# Reshaping a minibinder against a Streptomyces phosphopantetheinyl transferase

The surface this binder covers is mostly a face of β-strands, where nonpolar side chains lie among serine and threonine, with arginines around the margins. It belongs to a 4'-phosphopantetheinyl transferase domain-containing protein from Streptomyces. The 76-residue minibinder meets it with helices and a short strand.

Target sequence: MNHHTTAGPVVRISPPQQCPERDDPRWTDWLTDTERAYAHSLARAEEHLSARKAAKEAAARLLGWPGPPPWQDMEIRRASDEAPTLRVRGALAQWMADHGLANPRISLTHARGYAAALAWFPAGGER

Starting binder: DEFEKMKKKREKFQKKLRRAFKRAEKNGLSIEELEKEIRKLFEEYLKDLEEFAKKIKDPEEKEKFLKKQALPFEIR

Folding the sequences together gives this model.
């Protein structure tokens, strides 16, 4: 079966054994300055960092993006106590326009050291 | 009363989600197996959300409902 967009939601999970330390330099590759600042303002920053990375992986997979996620073309935005949103730009935004894709919705969760993210198309965006 | 039905469905989804993470922690489920299980749980919940949302005529109320009800929560 060849690569194609997923019809249903995509889930990505980061287990606690694979959660990089809060000061791991690779976070600058995966997340924007804004995303890192937000996570570092919270307890257990590693969980928030990992959930956002997982959300980018889930979104890229849902969208059918070829190759590694375009990390810096995505930014997880969240105001206090509001649902997170995904902002897209650059090559990813162009990819979505070229393929007629709606902006994915995302949801983040944490449990027992696992960080998890869900990405899906809103009901109005699916046929 | 429709909102009460959806609240119960959300609570059931959340309960199943907690159970899945607990089993993964205790039994060593592969990440692939856990992702598959959680995806299935969320697909069921999304169907319920979408069916209920069809009953909401005002597009702005519908969007606010879907946005609010699609939020999972931290299980801590």
């Amino acid at each position: 079966m060849n690569h194609h967009t997923t019809a249903g939601p995509v889930v990505r999970i980061s287990p606690p054994q694979q959660c990089p330390e809060r000061d791991d330099p690779r976070w600058t590759d995966w997340l924007t300055d804004t995303e890192r600042a937000y996570a570092h303002s919270l307890a257990r920053a590693e969980e928030h960092l990992s959930a956002r990375k997982a959300a980018k992986e889930a979104a890229a997979r849902l969208l059918g993006w070829p190759g590694p996620p375009p990390w810096q073309d995505m930014e997880i935005r969240r105001a206090s106590d509001e649902a997170p949103t995904l902002r897209v730009r650059g090559a990813l935004a162009q990819w979505m326009a070229d393929h007629g894709l709606a902006n994915p919705r995302i949801s983040l969760t944490h449990a027992r050291g696992y960080a998890a993210a869900l990405a899906w198309f809103p009901a109005g965006g699916e046929r | 009363d429709e909102f009460e039905k959806m609240k119960k469905k959300r609570e059931k989804f959340q309960k199943k989600l907690r159970r899945a993470f607990k089993r993964a922690e205790k039994n060593g489920l592969s990440i692939e197996e856990l992702e598959k299980e959680i995806r299935k749980l969320f697909e069921e919940y999304l169907k319920d959300l979408e069916e209920f949302a069809k009953k909401i005529k005002d597009p702005e109320e519908k969007e606010k409902f879907l946005k609010k009800q699609a939020l999972p929560f931290e299980i801590r």

All structures and outcomes here are computed rather than measured, with each swap's effect inferred from how a model rates the predicted interface.

At the start, binder F21 in the first helix lies across target T109, A111, Y114 and A116. The second helix covers target V11, I13, L118 and W120, and the strand passes target S107 and T109. Each candidate is made from the baseline, the best design so far, and compared with it. All swaps are in the binder, and target residues are labelled as such.

## F21D and F42S

Replacing two phenylalanines through F21D and F42S makes predicted affinity far lower. D21 keeps none of its predecessor's contacts, and position 42, in the second helix, moves from target L118 to T109 as the binder adopts another pose. Small polar groups probably cover this nonpolar face poorly, though neither swap can be blamed alone.

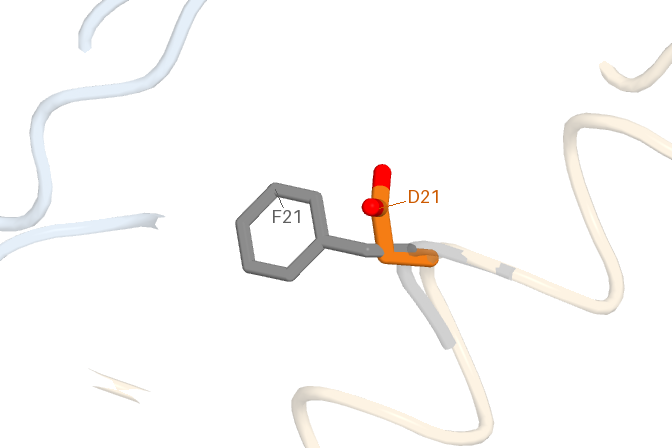
F21D, with the old binder laid onto the new pose, shows the old side chain in gray and the new in orange, while target residues, blue in close-ups, are too distant to draw. In every panel, a dashed line is a polar contact in that particular model; the discussion ignores those that don't recur across predictions.

## E35R, P72E and E74G

Together, E35R, P72E and E74G are computed to be strongly unfavorable. E35, in the second helix, had a salt bridge to target R12 and a hydrogen bond to the target I13 backbone. The binder now docks differently, with R35 near the like charge of target R105 and E72 paired with target R61. G74 loses a faint contact. Charge reversal at 35 may help dislodge the original arrangement.

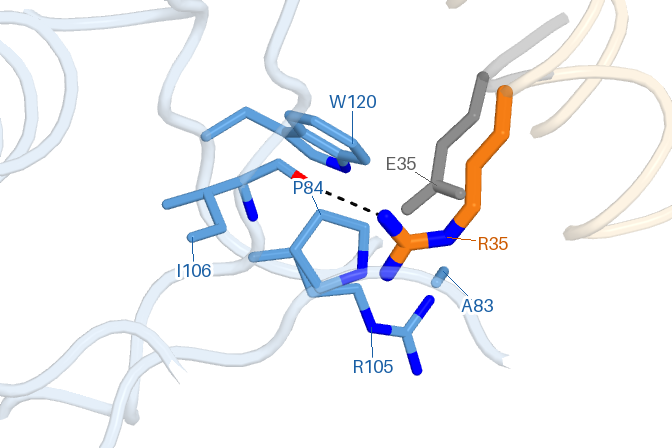
E35R beside target A83, R105 and I106, with the old binder laid onto the new pose.

## L34S, E35I and K67H

Predicted affinity is much lower with L34S, E35I and K67H. L34 rested against target I13 and Y114, whereas serine finds no lasting partner. In a changed pose, I35 meets target S107 and W120, and position 67 in the third helix remains marginal. Losing leucine's nonpolar bulk is one plausible cause.

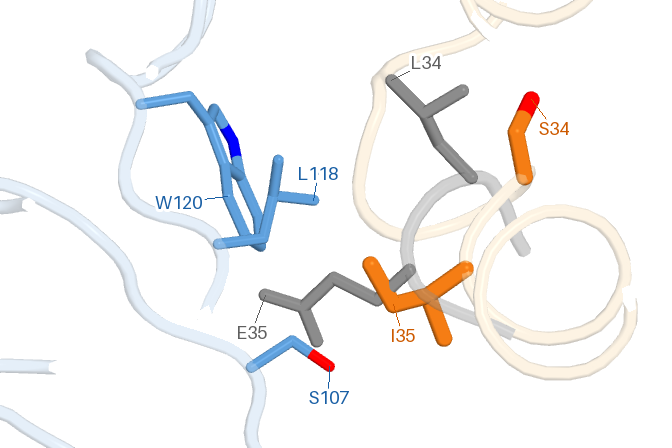
E35I and L34S with target S107, L118 and W120, the old binder overlaid on the new pose.

## I31E and P72E

The candidate carrying I31E and P72E has lower predicted affinity. On the strand, E72 trades proline's contact with target S107 for salt bridges to target R52 and R78 and a hydrogen bond to target H48. However, E31 keeps target P15 but loses I13, and binder E35 loses its polar links. Charge beside a nonpolar patch may cost more than the new bridges return.

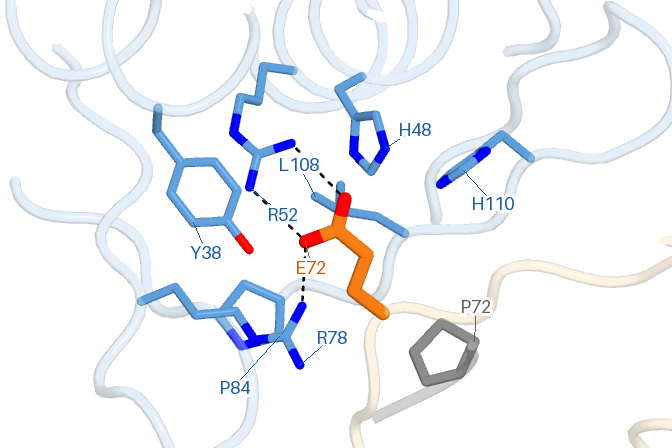
P72E among target H48, R52 and R78, with the old binder laid onto the new pose.

## E35L and R39W

Making the second helix more hydrophobic with E35L and R39W is computed to be unfavorable. Both original residues touched target V11. The binder now settles differently, placing L35 against target S107 and W120, and W39 along target S107 through T109. Added hydrophobic surface may encourage another placement without improving the fit.

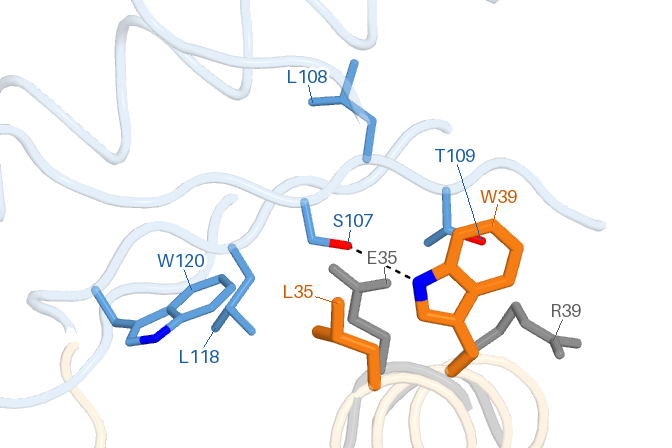
E35L and R39W near target S107, T109 and W120, the old binder overlaid on the new pose.

## I31V and I38L

The pair I31V and I38L leaves predicted affinity about the same. The shorter V31 retains target P15 but gives up I13, while L38 keeps target V11 and picks up I13. These nonpolar changes may offset each other, and the baseline stays.

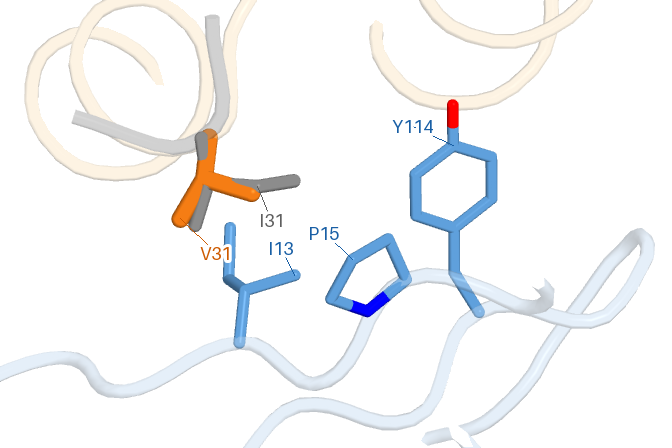
I31V beside target I13, P15 and Y114.

## F21M, E25M and R39Y

With F21M, E25M and R39Y, predicted affinity is far lower. The swaps remove the ring at 21, the charge that paired E25 with target R112, and the arginine lying on target V11. The model cannot place this candidate reliably, so its new contacts offer no explanation.

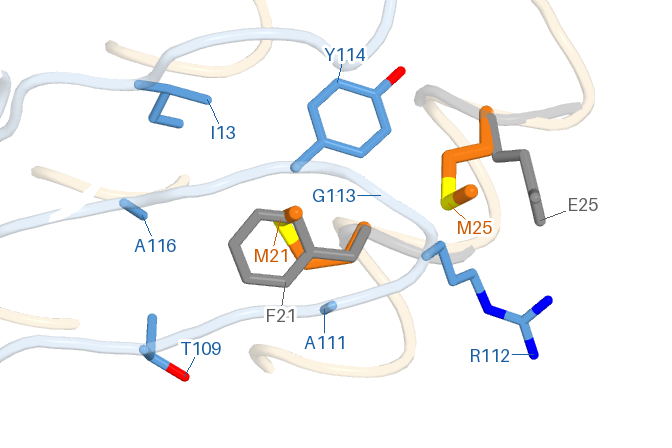
F21M and E25M laid onto the earlier pose, near target T109, R112 and Y114.

## A24E, E25K and I75T

The combination A24E, E25K and I75T is computed to be highly unfavorable. Previously, A24 sat against target Y114, E25 paired with target R112, and I75 in the tail touched target A111. No dependable pose emerges. Crowding at 24 and repulsion at 25 are possibilities suggested only by the old contacts.

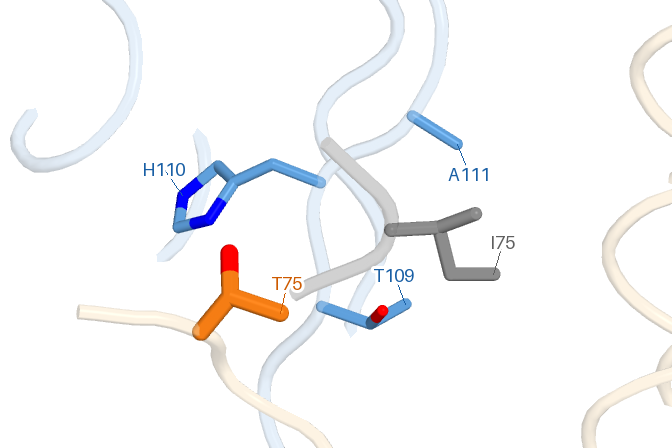
I75T laid onto the earlier pose, beside target T109, H110 and A111.

## L71A and R76N

Predicted affinity is higher with L71A and R76N. On the strand, L71 pressed against target A83, which alanine only grazes. Binder F73 gains contact with target S107, while binder E63 loses its bridge to target R105. Position 76 has no stable partner before or after. A smaller residue may let the strand settle, but the two effects are not separated. Both swaps enter the baseline.

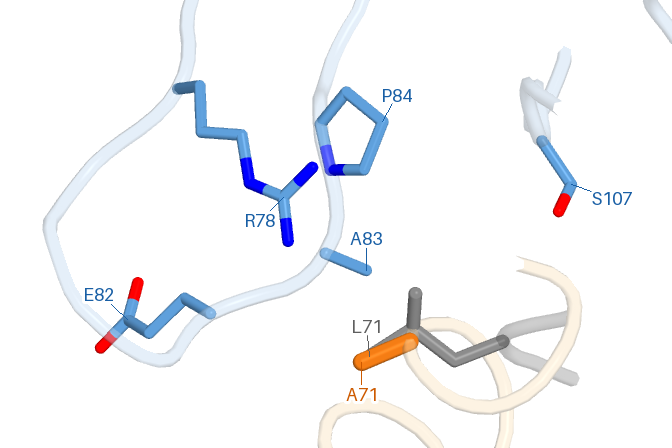
L71A near target A83, P84 and S107.

## K68Q, P72E and I75N

On this baseline, K68Q, P72E and I75N are computed to be unfavorable. Positions 68 and 72 lack steady contacts before and after, so this glutamate forms no lasting bridge. Position 75 exchanges light contact with target T109 and A111 for a brush with H110. The second helix also loses some contact with target R12 and I13, for no clear local reason.

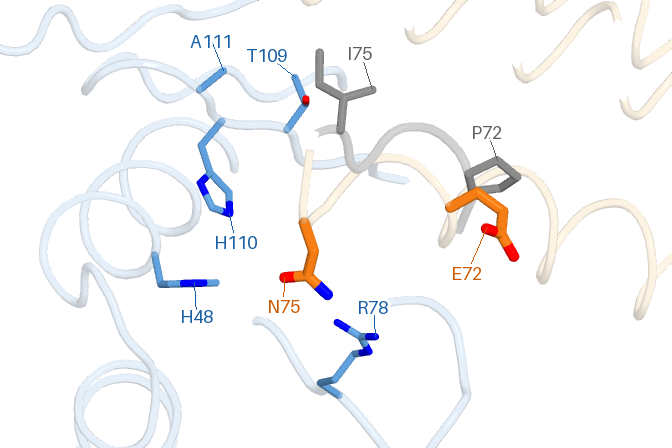
P72E and I75N with target H48, R78, H110 and A111.

## L17F, R18E and P72E

The set L17F, R18E and P72E is computed to be favorable. None of the replaced residues engaged the target steadily. Now, in a shifted pose, F17 lies on target T109 and E18 forms a salt bridge with target R112. E72 bridges to target R52 and R78, hydrogen-bonds to target H110, and nestles against target P84 and L108.

A larger ring and acids facing arginines plausibly suit this surface, although no single swap can take the credit. P72E also appeared in candidates that fared worse, so a swap must be read with its companions. All three are carried forward.

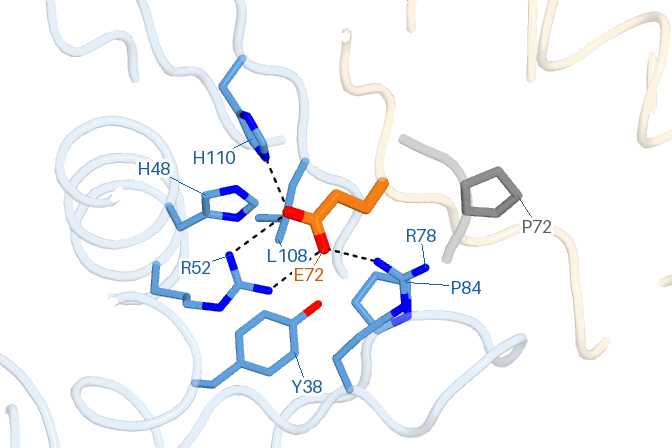
P72E among target R52, R78 and H110, with the old binder laid onto the new pose.

## E35I, L66Q and E72Y

Introducing E35I, L66Q and E72Y gives far lower predicted affinity. E35 lay against target V11 and I13, the L66 backbone bonded to target R105, and E72 paired with target R52 and R78. Tyrosine cannot supply that negative charge, but the new pose is too uncertain to identify the cause.

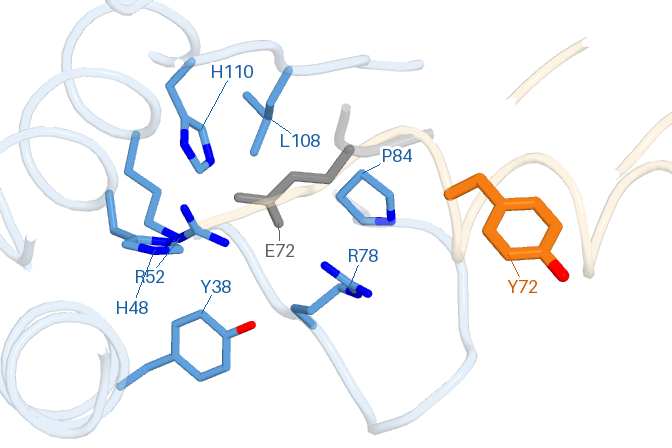
E72Y laid onto the earlier pose, among target R52, R78 and H110.

## E35T, R39Y and E72Y

The swaps E35T, R39Y and E72Y are computed to be strongly unfavorable. T35 loses target I13, and Y39 lacks arginine's hydrogen bond to the target P9 backbone. Y72 abandons glutamate's network and merely skims target D81. Binder E74 gains a bridge to target R52, apparently too little to compensate.

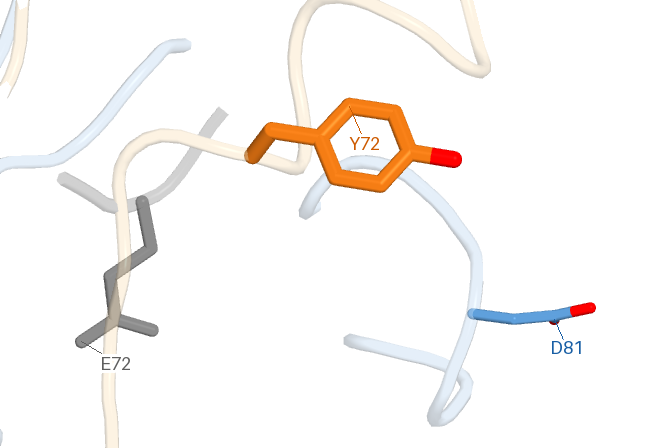
E72Y near target D81, the old binder overlaid on the new pose.

## R19E, I38L and E74G

Predicted affinity is much lower after R19E, I38L and E74G. R19 had no regular partner, I38 touched target I13, and E74 bridged to target R78 while resting on target H110. The candidate's placement is unresolved. Because I38L was tolerated alongside I31V, suspicion leans toward glycine's lost charge and added flexibility, without clearing the other swaps.

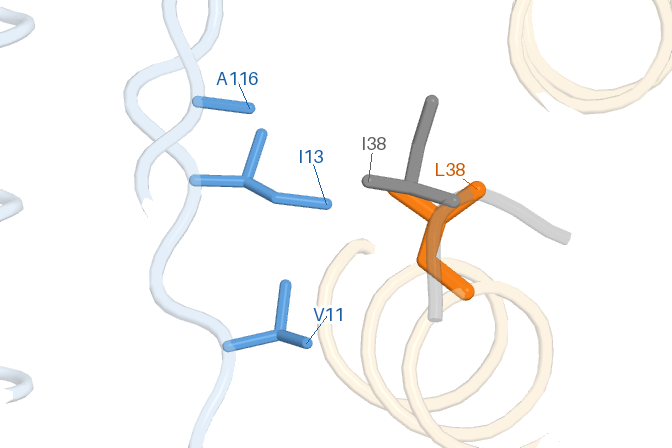
I38L with target V11, I13 and A116.

## K12E, E35R and I38L

Combining K12E, E35R and I38L is computed to be very unfavorable. Binder K12 made no steady contact, while E35 and I38 both touched target I13. With no trustworthy new pose, repulsion between binder R35 and target R12 remains a guess, though it fits the earlier E35R candidate.

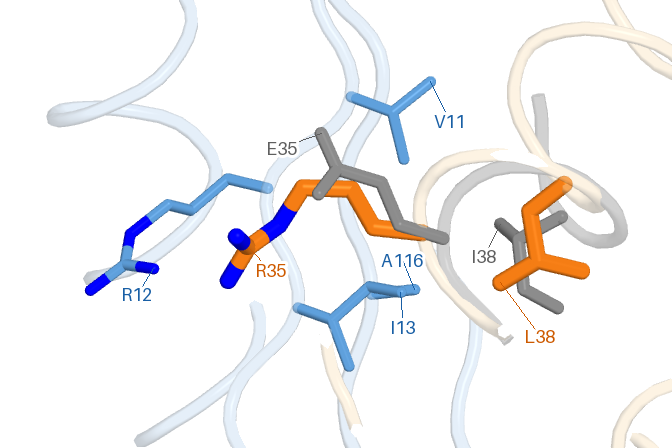
E35R and I38L beside target V11, R12 and I13.

## K68Q and A70S

Predicted affinity is essentially unchanged by K68Q and A70S. Q68 loses a glancing contact with target D81. Where A70, just before the strand, only brushed the surface, serine hydrogen-bonds to target R105 and the target I106 backbone. Such bonds may simply replace bonds to water. Neither swap is kept.

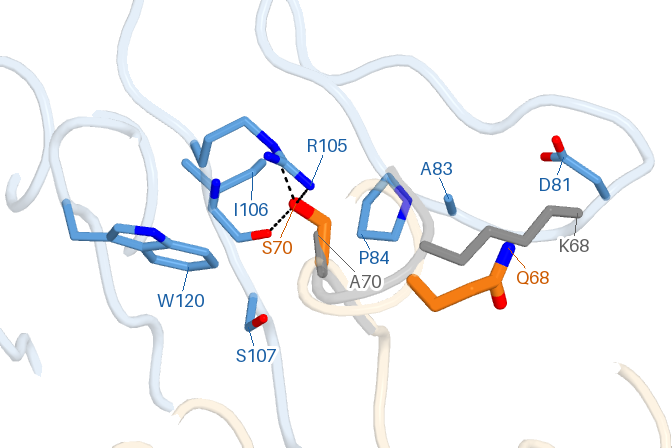
A70S and K68Q near target D81, P84, R105 and I106.

## F17N, K22W and E72L

A candidate with F17N, K22W and E72L has far lower predicted affinity. N17 lets go of target T109, L72 keeps none of glutamate's contacts, and W22 leans on target R112 as lysine did. The pose shifts and binder E18 loses its salt bridge. Lost packing and charge pairing probably both matter.

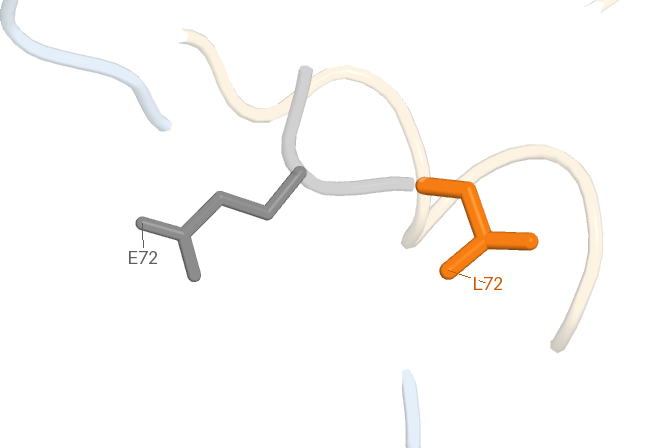
E72L with the old binder laid onto the new pose and no target residue near enough to draw.

## I31E and E74G

The pairing of I31E and E74G is computed to be highly unfavorable. E31 scarcely reaches target P15, on which isoleucine rested. G74 loses the bridge to target R78, and neighboring binder I75 releases target R44 and A111. The interface seems to loosen at both the second helix and the tail.

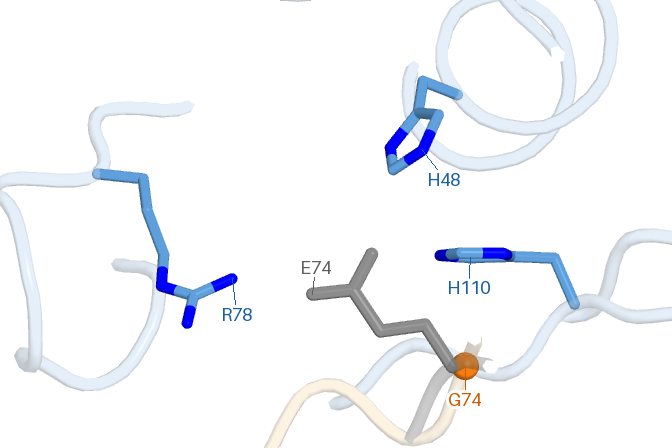
E74G beside target H48, R78 and H110.

## The design with L17F, R18E, L71A, P72E and R76N

The best design overall carries these five swaps. Its predicted affinity is far higher than the starting binder's, and its interface is modelled with confidence.

Final binder: DEFEKMKKKREKFQKKFERAFKRAEKNGLSIEELEKEIRKLFEEYLKDLEEFAKKIKDPEEKEKFLKKQAAEFEIN

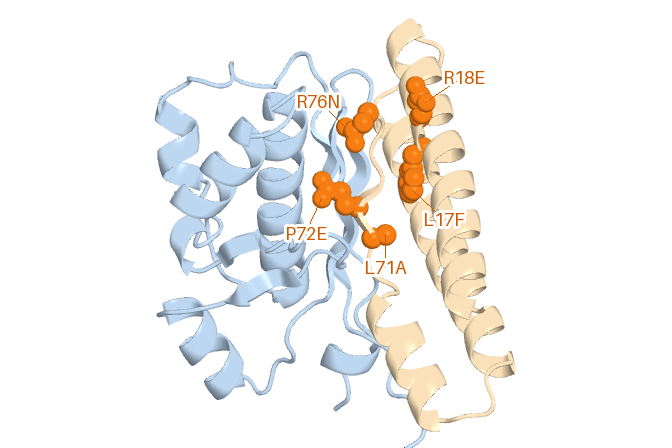
The final complex, with the target pale blue, the binder pale orange and side chains that differ from the start as orange spheres.

## What this target wants

The predictions favor nonpolar cover over the target's strands. Binder F17, F21 and F42 gather around target T109, binder L34 and I38 cover target I13, and binder I31 and L46 meet target P15 and W120, respectively. They also favor acids facing arginines: binder E18 and E25 at target R112, binder E72 at target R52 and R78, and binder E74 at target R78. The preferred strand has a small residue at 71, and the backbones of binder A71 and F73 pair with the target strand carrying L108 and H110.

Because swaps came in groups, preferences at single positions remain inferences. The predictions favor keeping binder E35 and R39, since every candidate replacing either fares worse. They argue against charge at 31, small polar residues in place of the aromatic rings or L34, tyrosine or leucine at 72, and glycine at 74.